The starting design is a nanobody of 112 residues, modelled against a HicB family protein from Planctomycetota. Every structure and binding outcome here is a prediction from computed complexes, not a measurement.

Target: MSTRSKESSGRKAKASKLLDRPFDPALLKRARKIACGYRLVLEVDKEAGFIGSSVELPGVFADGPTPDSCVEATQQALAFAVATMIECGQNPPAPASTDKRDVQVNVRLTAHEKSLLQEAARRLGFKGISDFVRIAALERTSAA

Starting binder: EVQLVESGGGLVQAGGSLRLSCVASGIISSNSFMAWYRQPPGNERDWVATINRGFIFYADSVKGRFTVSRDNAKNTLYLQMNSLEPEDTATYYCWDLNGDIWGQGTLVTVSS

The two are predicted to dock like this:
């Protein structure tokens, strides 16, 4: 545990926008879900053992001496990169998917409803209202 | 094993510039995810900037004024700070994700 030498009483349950960790726990959890869906690329490297990257976010890298450690490091780096993008108001790439979205459903909304959903989508880091509505509806089908 | 040592802090007038360095005592991979944070007096640490190869991001409060960069041959992370304001007064820390380690910090004081 690399952080054991740094004990901070401020770590416990402070509800703060300030980051003594890189990100809000809920944001990081969401970022990990997105990054978990990315396609990883591992390359053998003479010095590092393995270098990891992804198809969806190819500018982010990690490495490790074994495939398992490299995958773990790469997924962590991708999660932090995704969280960083969301905090900066940028949309991370969607995970590659074999499912095509080629069926359309139209929903009519009042102006107020649209504003609420747009704000929620922006706040929660969705690309737009359509992505937010789709994900939220699908989550409800699991909870039934 | 790996230690991070920040340097380059000091007293500077508002509008001035400073360049911070973070030197690693061991080899840090060129693929390492690294960041700068700062802790204003009496406050929690704030994120400043992040770098992993070509992935570079800044906090809104420093965008356009600060630039993060790396020299992998020197095992050093840099933070160039321009157009400094009194609100930039803080202890600046570098952080490495892979080792989850922090440096000891370097104090920057910006006078009005």
């Amino acid at each position: 545990m690399s952080t054991r030498s740094k004990e901070s009483s401020g770590r416990k349950a402070k509800a703060s926008k300030l980051l003594d960790r890189p990100f809000d726990p809920a944001l990081l959890k969401r970022a990990r879900k997105i990054a978990c869906g990315y396609r990883l690329v591992l390359e053998v490297d003479k010095e590092a053992g393995f270098i990891g990257s992804s198809v969806e976010l190819p500018g982010v890298f990690a490495d490790g001496p074994t495939p398992d450690s490299c995958v773990e490091a790469t997924q962590q780096a991708l999660a932090f990169a995704v969280a960083t993008m969301i905090e900066c108001g940028q949309n991370p790439p969607a995970p590659a998917s074999t499912d095509k979205r080629d069926v359309q459903v139209n929903v009519r909304l009042t102006a107020h409803e649209k504003s609420l959903l747009q704000e929620a989508a922006r706040r929660l880091g969705f690309k737009g209202i359509s992505d937010f509505v789709r994900i939220a509806a699908l989550e409800r089908t699991s909870a039934a | 094993e790996v230690q991070l040592v920040e340097s380059g802090g000091g007293l500077v007038q508002a509008g001035g510039s400073l360049r911070l360095s973070c030197v690693a005592s061991g080899i840090i991979s060129s693929n390492s995810f690294m960041a700068w944070y700062r802790q204003p007096p009496g406050n929690e640490r704030d994120w400043v900037a992040t770098i992993n190869r070509g992935f570079i991001f800044y906090a809104d409060s420093v965008k356009g004024r600060f630039t993060v960069s790396r020299d992998n041959a020197k095992n050093t992370l840099y933070l160039q700070m321009n157009s400094l304001e009194p609100e930039d007064t803080a202890t600046y820390y570098c952080w490495d994700l892979n080792g989850d380690i922090w440096g000891q910090g370097t104090l920057v004081t910006v006078s009005s």

Numbering is sequential along each chain, not by an antibody scheme. The binder's Phe33, Trp47, Phe55, Phe57, Trp95 and Leu97 cover a largely hydrophobic target helix that includes Phe80, Ala81, Thr84 and Met85. Alongside, binder Ser29 and Asn31 hydrogen-bond to target Asp63, while binder Asn52 and Arg53 meet target Phe61. Each round changes the parent, the best design so far.

## Round 1: D100L

Problem: Is D100L predicted to strengthen or weaken binding?

Solution: It is predicted to weaken it greatly. Asp100, in the binder's CDR3, has no steady target contact, yet the leucine variant cannot be placed reliably. The contacts don't explain why.

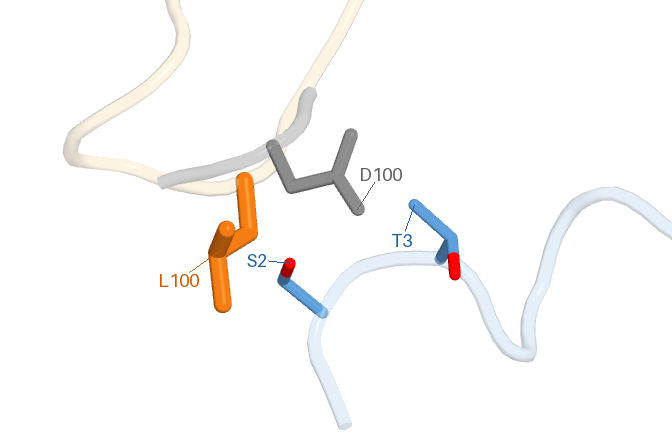
D100L overlaid on the parent's pose near target Ser2 and Thr3, with the old side chain gray, the new one orange and target residues blue. Only one of the repeated predictions is pictured each time, with dashes for its possible hydrogen bonds; the description keeps to bonds found in a majority of the models.

## Round 2: G54R

Problem: Does G54R outperform the parent?

Solution: No, predicted binding is far worse. Gly54 in CDR2 only grazes target Gly59, and with arginine no convincing pose emerges. A long, positive side chain may fit poorly here.

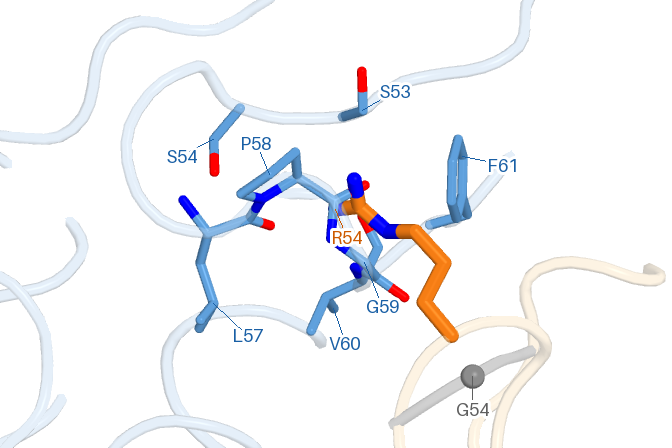
G54R overlaid on the parent's pose, with target residues including Gly59, Val60 and Phe61.

## Round 3: R53F and I101F

Problem: True or false: the R53F, I101F variant binds less tightly than the parent.

Solution: True, far less tightly in the prediction. In the parent, Arg53 rests against target Phe61, while binder Ile101 has no steady partner. The variant's placement is uncertain, and neither replacement can be blamed alone.

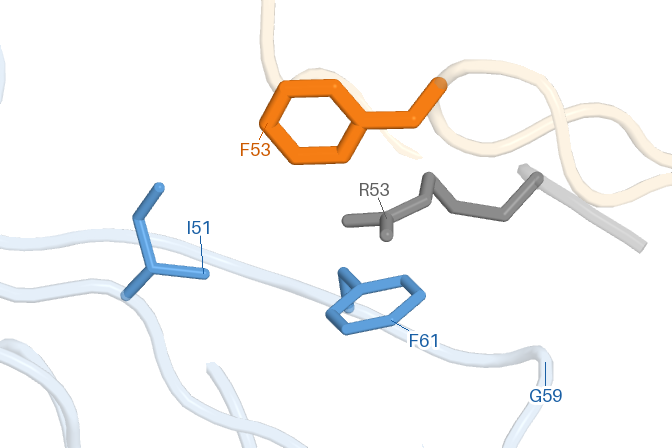
R53F with target Ile51, Gly59 and Phe61.

## Round 4: G54D

Problem: Does G54D improve or worsen binding?

Solution: It improves predicted binding and joins the parent. The binder shifts, but Asp54 only brushes target Gly59, as glycine did. Given arginine's result, a short, negative side chain may suit this loop, though no new contact accounts for the gain.

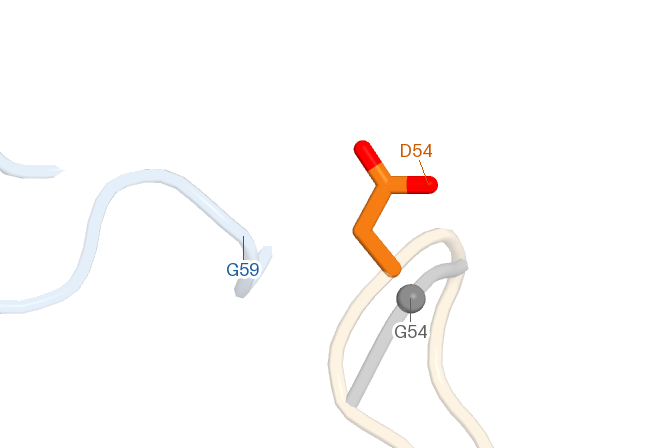
G54D beside target Gly59.

## Round 5: S30R, N31F and L97Y

Problem: How does the S30R, N31F, L97Y variant bind compared with the parent?

Solution: It is predicted to bind more tightly, and all three replacements carry forward. In CDR1, Arg30 forms salt bridges with target Asp45 and Glu47, where serine had no steady contact. Binder Phe31 gives up a hydrogen bond to target Asp63 but still covers target Phe61, Ala62 and Asp63, now adding Ile51. In CDR3, Tyr97 keeps target Phe80 and trades Gln76 for Phe23.

As the pose shifts, binder Asn52 and Asp54 settle against target Val60 and Gly59, and binder Trp95 leaves target Phe80. Charge pairing and broader aromatic packing are both plausible contributors, but their shares cannot be separated.

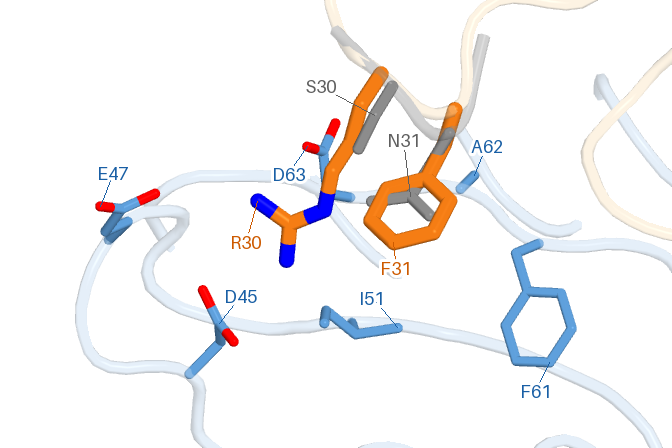
N31F and S30R with target Asp45, Glu47, Ile51, Phe61, Ala62 and Asp63.

## Round 6: F33I

Problem: Should we expect F33I to strengthen or weaken binding?

Solution: It is predicted to weaken it. Binder Phe33 spans Ala77, Phe80 and Ala81 on the target helix, whereas isoleucine misses Ala81. The pose moves, with binder Trp95 regaining target Phe80 and binder Tyr97 losing target Phe23. A smaller, branched side chain probably covers this patch less well than a ring.

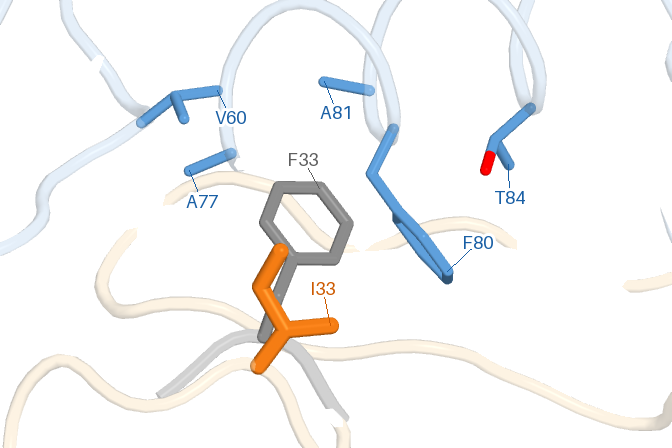
F33I with target Val60, Ala77, Phe80, Ala81 and Thr84.

## Round 7: F33L and R53I

Problem: Is it fair to say that F33L with R53I outperforms the parent?

Solution: No, its computed binding falls far short. Binder Leu33 retains only target Phe80, and binder Ile53 loses arginine's packing against target Phe61. The binder shifts, breaking the salt bridge from its Arg30 to target Asp45 and loosening CDR2's contacts with target Val60 and Gly59. Either replacement could contribute.

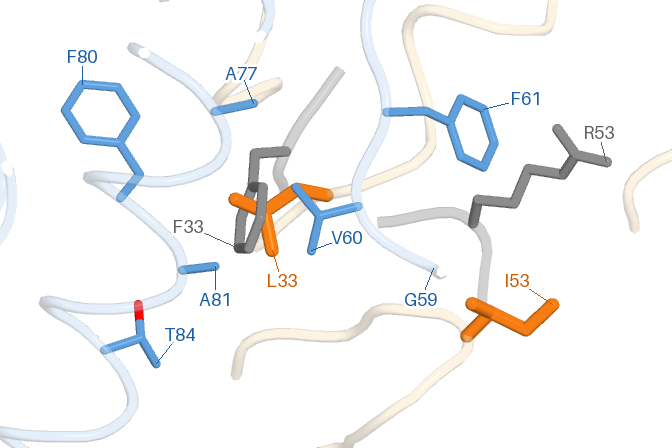
F33L and R53I with target residues including Gly59, Phe61, Ala77, Phe80 and Ala81.

## Round 8: F31L and T50D

Problem: True or false: F31L with T50D binds less tightly than the parent.

Solution: False; predicted binding is roughly equal, and the parent stays. Binder Leu31 reaches the same target residues as phenylalanine. Binder Thr50 scarcely meets target Thr84, whereas Asp50 hydrogen-bonds to it and forms a salt bridge with target Arg21. The cost of stripping water from aspartate may offset those bonds, or the two replacements may cancel.

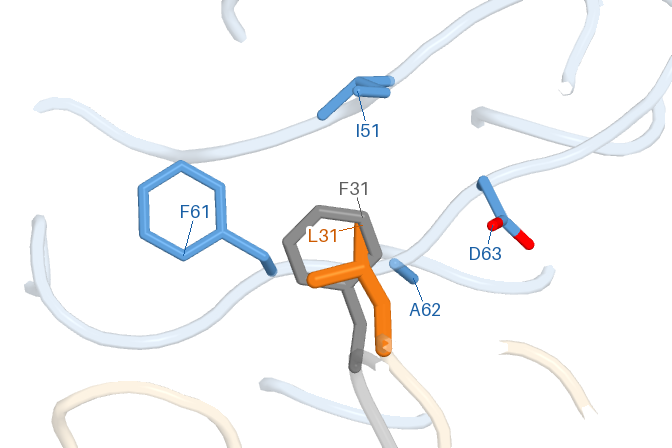
F31L with target Ile51, Phe61, Ala62 and Asp63.

## Round 9: F33Y

Problem: Does F33Y help or hurt binding?

Solution: Neither; it looks neutral in the model and is not kept. Tyrosine still lies against target Phe80 and Ala81, loses Ala77, and hydrogen-bonds to target Thr84 and the Phe80 backbone. The site seems to accept either ring, with no net reward for the hydroxyl.

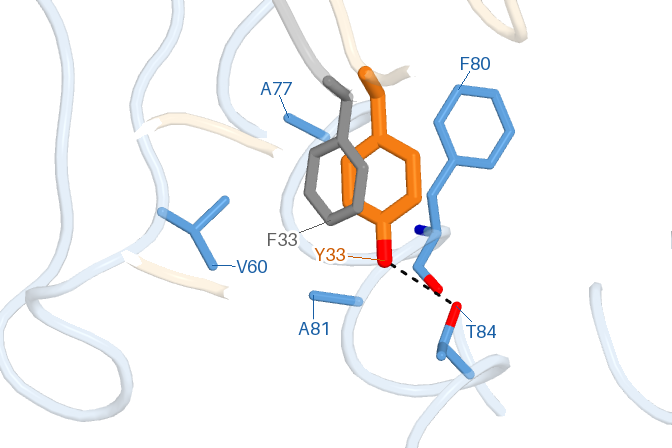
F33Y with target Val60, Ala77, Phe80, Ala81 and Thr84.

## Round 10: F55G and D100T

Problem: How does the F55G, D100T variant compare with the parent?

Solution: It is predicted to bind much more weakly, with no dependable pose. The parent's Phe55 nestles among target Val60, Ala81, Thr84 and Met85, and its backbone hydrogen-bonds to that of target Gly59. Glycine would leave this hydrophobic site empty. Still, binder position 100 is sensitive in round 1 despite lacking steady contacts, so D100T may also matter.

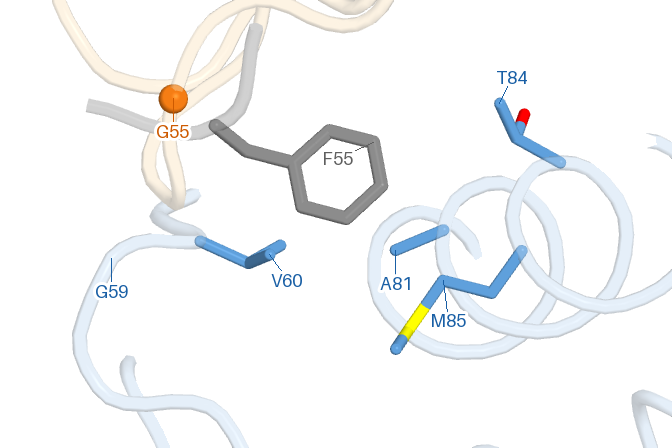
F55G overlaid on the parent's pose, with target Gly59, Val60, Ala81, Thr84 and Met85.

## Round 11: F33Y and F57L

Problem: Are F33Y and F57L together predicted to strengthen or weaken binding?

Solution: Neither; predicted binding stays about the same, so the parent stands. Binder Tyr33 behaves as before. Binder Leu57 keeps target Thr84, Met85 and Cys88 but loses Gln90, and binder Phe55 slips off target Thr84. Leucine appears to supply enough hydrophobic surface, at least in this pairing.

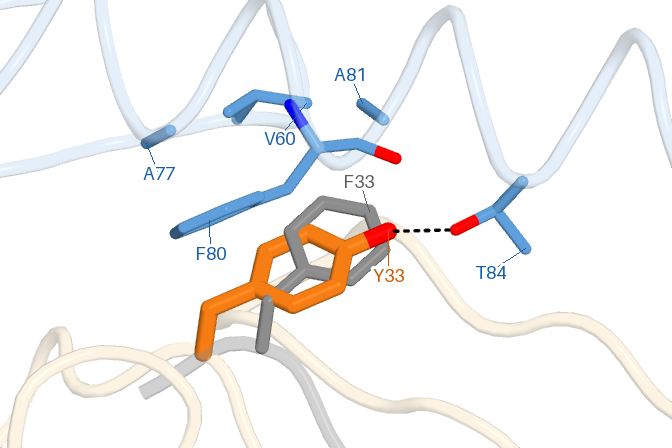
F33Y near target Val60, Ala77, Phe80, Ala81 and Thr84.

## Round 12: R53K, F57W and Y97I

Problem: Does the R53K, F57W, Y97I variant beat the parent?

Solution: No, it is predicted to underperform badly. Binder Lys53 preserves the contact with target Phe61, but binder Trp57 lies on target Ala81 and Thr84, leaving Met85, Cys88 and Gln90. Binder Ile97 loses target Phe23 and Phe80. The shifted pose also lacks the salt bridge to target Asp45 and the backbone bonds to target Gly59. Extra bulk at 57 and the missing ring at 97 are both suspects.

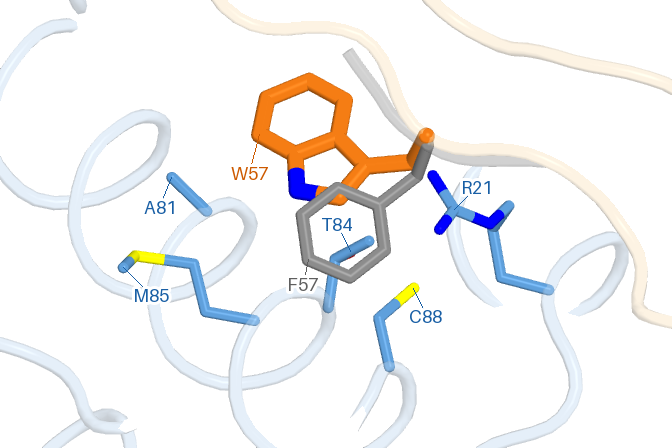
F57W with the parent overlaid on the new pose, showing target Arg21, Ala81, Thr84, Met85 and Cys88.

## Round 13: F33Q and D54L

Problem: True or false: F33Q with D54L binds less tightly than the parent.

Solution: True, and the predicted loss is large. Polar glutamine replaces a ring facing the target helix, while hydrophobic leucine replaces the aspartate beside target Gly59. Both could be mismatches, but there is no trustworthy pose to inspect.

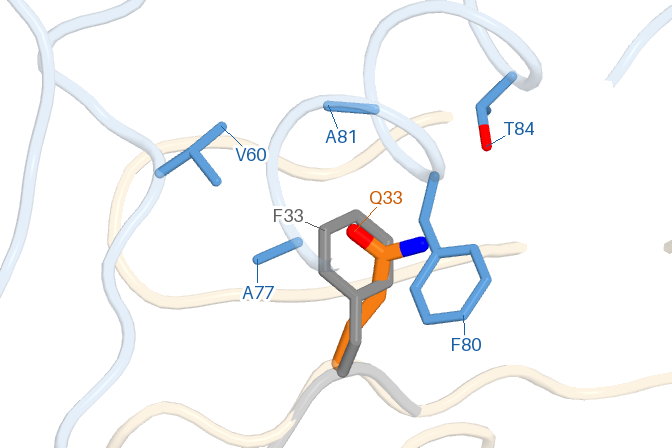
F33Q overlaid on the parent's pose, with target Val60, Ala77, Phe80, Ala81 and Thr84.

## Round 14: Y97N

Problem: Does Y97N improve or worsen binding?

Solution: It worsens predicted binding. Binder Tyr97 bridges target Phe23 and Phe80, while asparagine reaches only Phe80. Binder Asn52 and Trp95 gain packing against target Phe61 and Phe80 respectively, apparently too little to replace the ring.

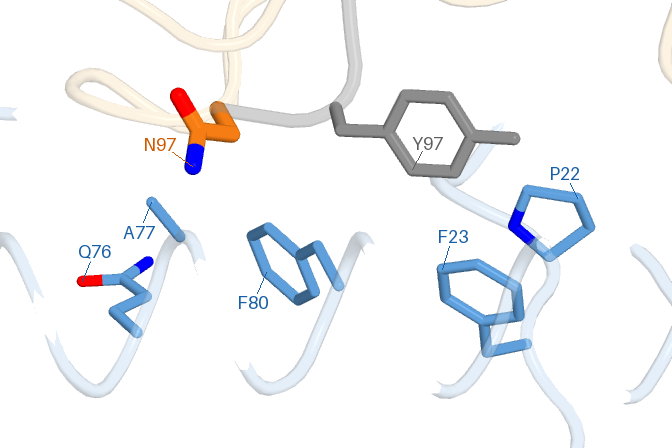
Y97N with target Pro22, Phe23, Gln76, Ala77 and Phe80.

## Round 15: D54T, F55W and I101V

Problem: How does binding change with D54T, F55W and I101V?

Solution: It is predicted to be far weaker, and the binder cannot be positioned with confidence. The parent's Asp54 and Phe55 both make backbone bonds to target Gly59, so a branched threonine or bulkier tryptophan might disturb a close fit. Binder Ile101 has no steady contact, but its replacement cannot be ruled out.

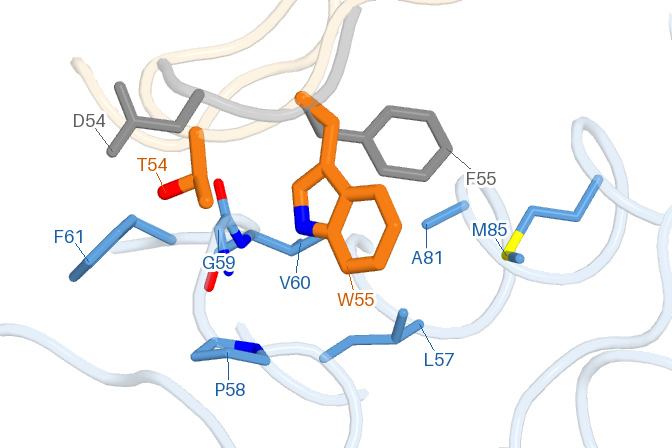
F55W and D54T overlaid on the parent's pose, with target residues including Gly59, Val60, Ala81 and Met85.

## Round 16: F55Y

Problem: Is F55Y expected to strengthen or weaken binding?

Solution: It is expected to weaken it sharply. The ring leaves target Ala81, Thr84 and Met85 and lies against target Leu57, Gly59 and Val60. In the shifted pose, binder Phe33 gains target Val60, but binder Asp54 loses its backbone bond and binder Phe57 loses target Cys88 and Gln90. The original hydrophobic site probably cannot accommodate the hydroxyl.

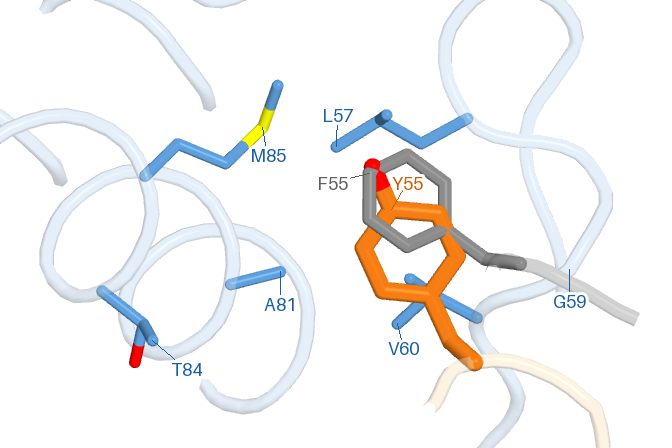
F55Y with target Leu57, Gly59, Val60, Ala81, Thr84 and Met85.

## Round 17: R53G and D100Q

Problem: Does R53G with D100Q outperform the parent?

Solution: Yes, predicted binding improves, and both replacements are kept. Binder Gly53 gives up arginine's packing against target Phe61, only skimming it and target Gly59. Binder Gln100 just reaches target Arg21, where aspartate had no steady partner. These faint contacts don't explain the gain, and neither replacement is tested alone.

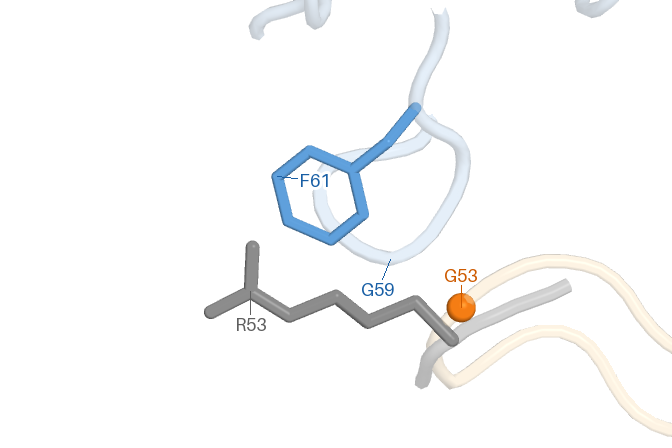
R53G with target Gly59 and Phe61.

## What this target wants

The round 17 design is the best overall, with predicted binding far better than the start and a confidently modelled interface. It carries S30R, N31F, R53G, G54D, L97Y and D100Q.

Final binder: EVQLVESGGGLVQAGGSLRLSCVASGIISRFSFMAWYRQPPGNERDWVATINGDFIFYADSVKGRFTVSRDNAKNTLYLQMNSLEPEDTATYYCWDYNGQIWGQGTLVTVSS

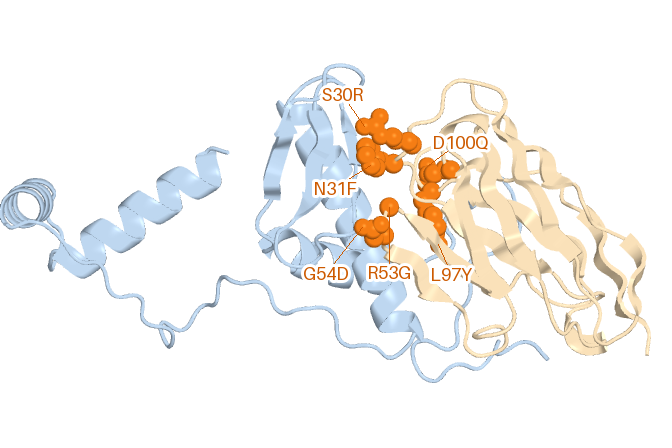
The final complex, with the target pale blue, the binder pale orange and side chains that differ from the start as orange spheres.

The predictions favor aromatic cover for the target helix: phenylalanine at binder position 55, phenylalanine or tyrosine at 33, and tyrosine at 97, reaching across to target Phe23. Binder positions 31 and 57 suit phenylalanine, with leucine tolerated in the combinations tried. The binder's unchanged Tyr37, Trp47 and Trp95 complete the packing.

Around that core, they favor binder Asp54 beside target Gly59, with CDR2's backbone bonds intact. Binder Arg30, paired with target Asp45, is favored as part of a group, as are binder Gly53 and Gln100. Binder Ser29 and Asn52 supply further hydrogen bonds.

The clearest things to avoid in the binder are tyrosine at 55, arginine at 54 and leucine at 100, followed by isoleucine at 33 and asparagine at 97. Extra polar bonds do not guarantee better predicted binding, so preserve the fit of the rings first.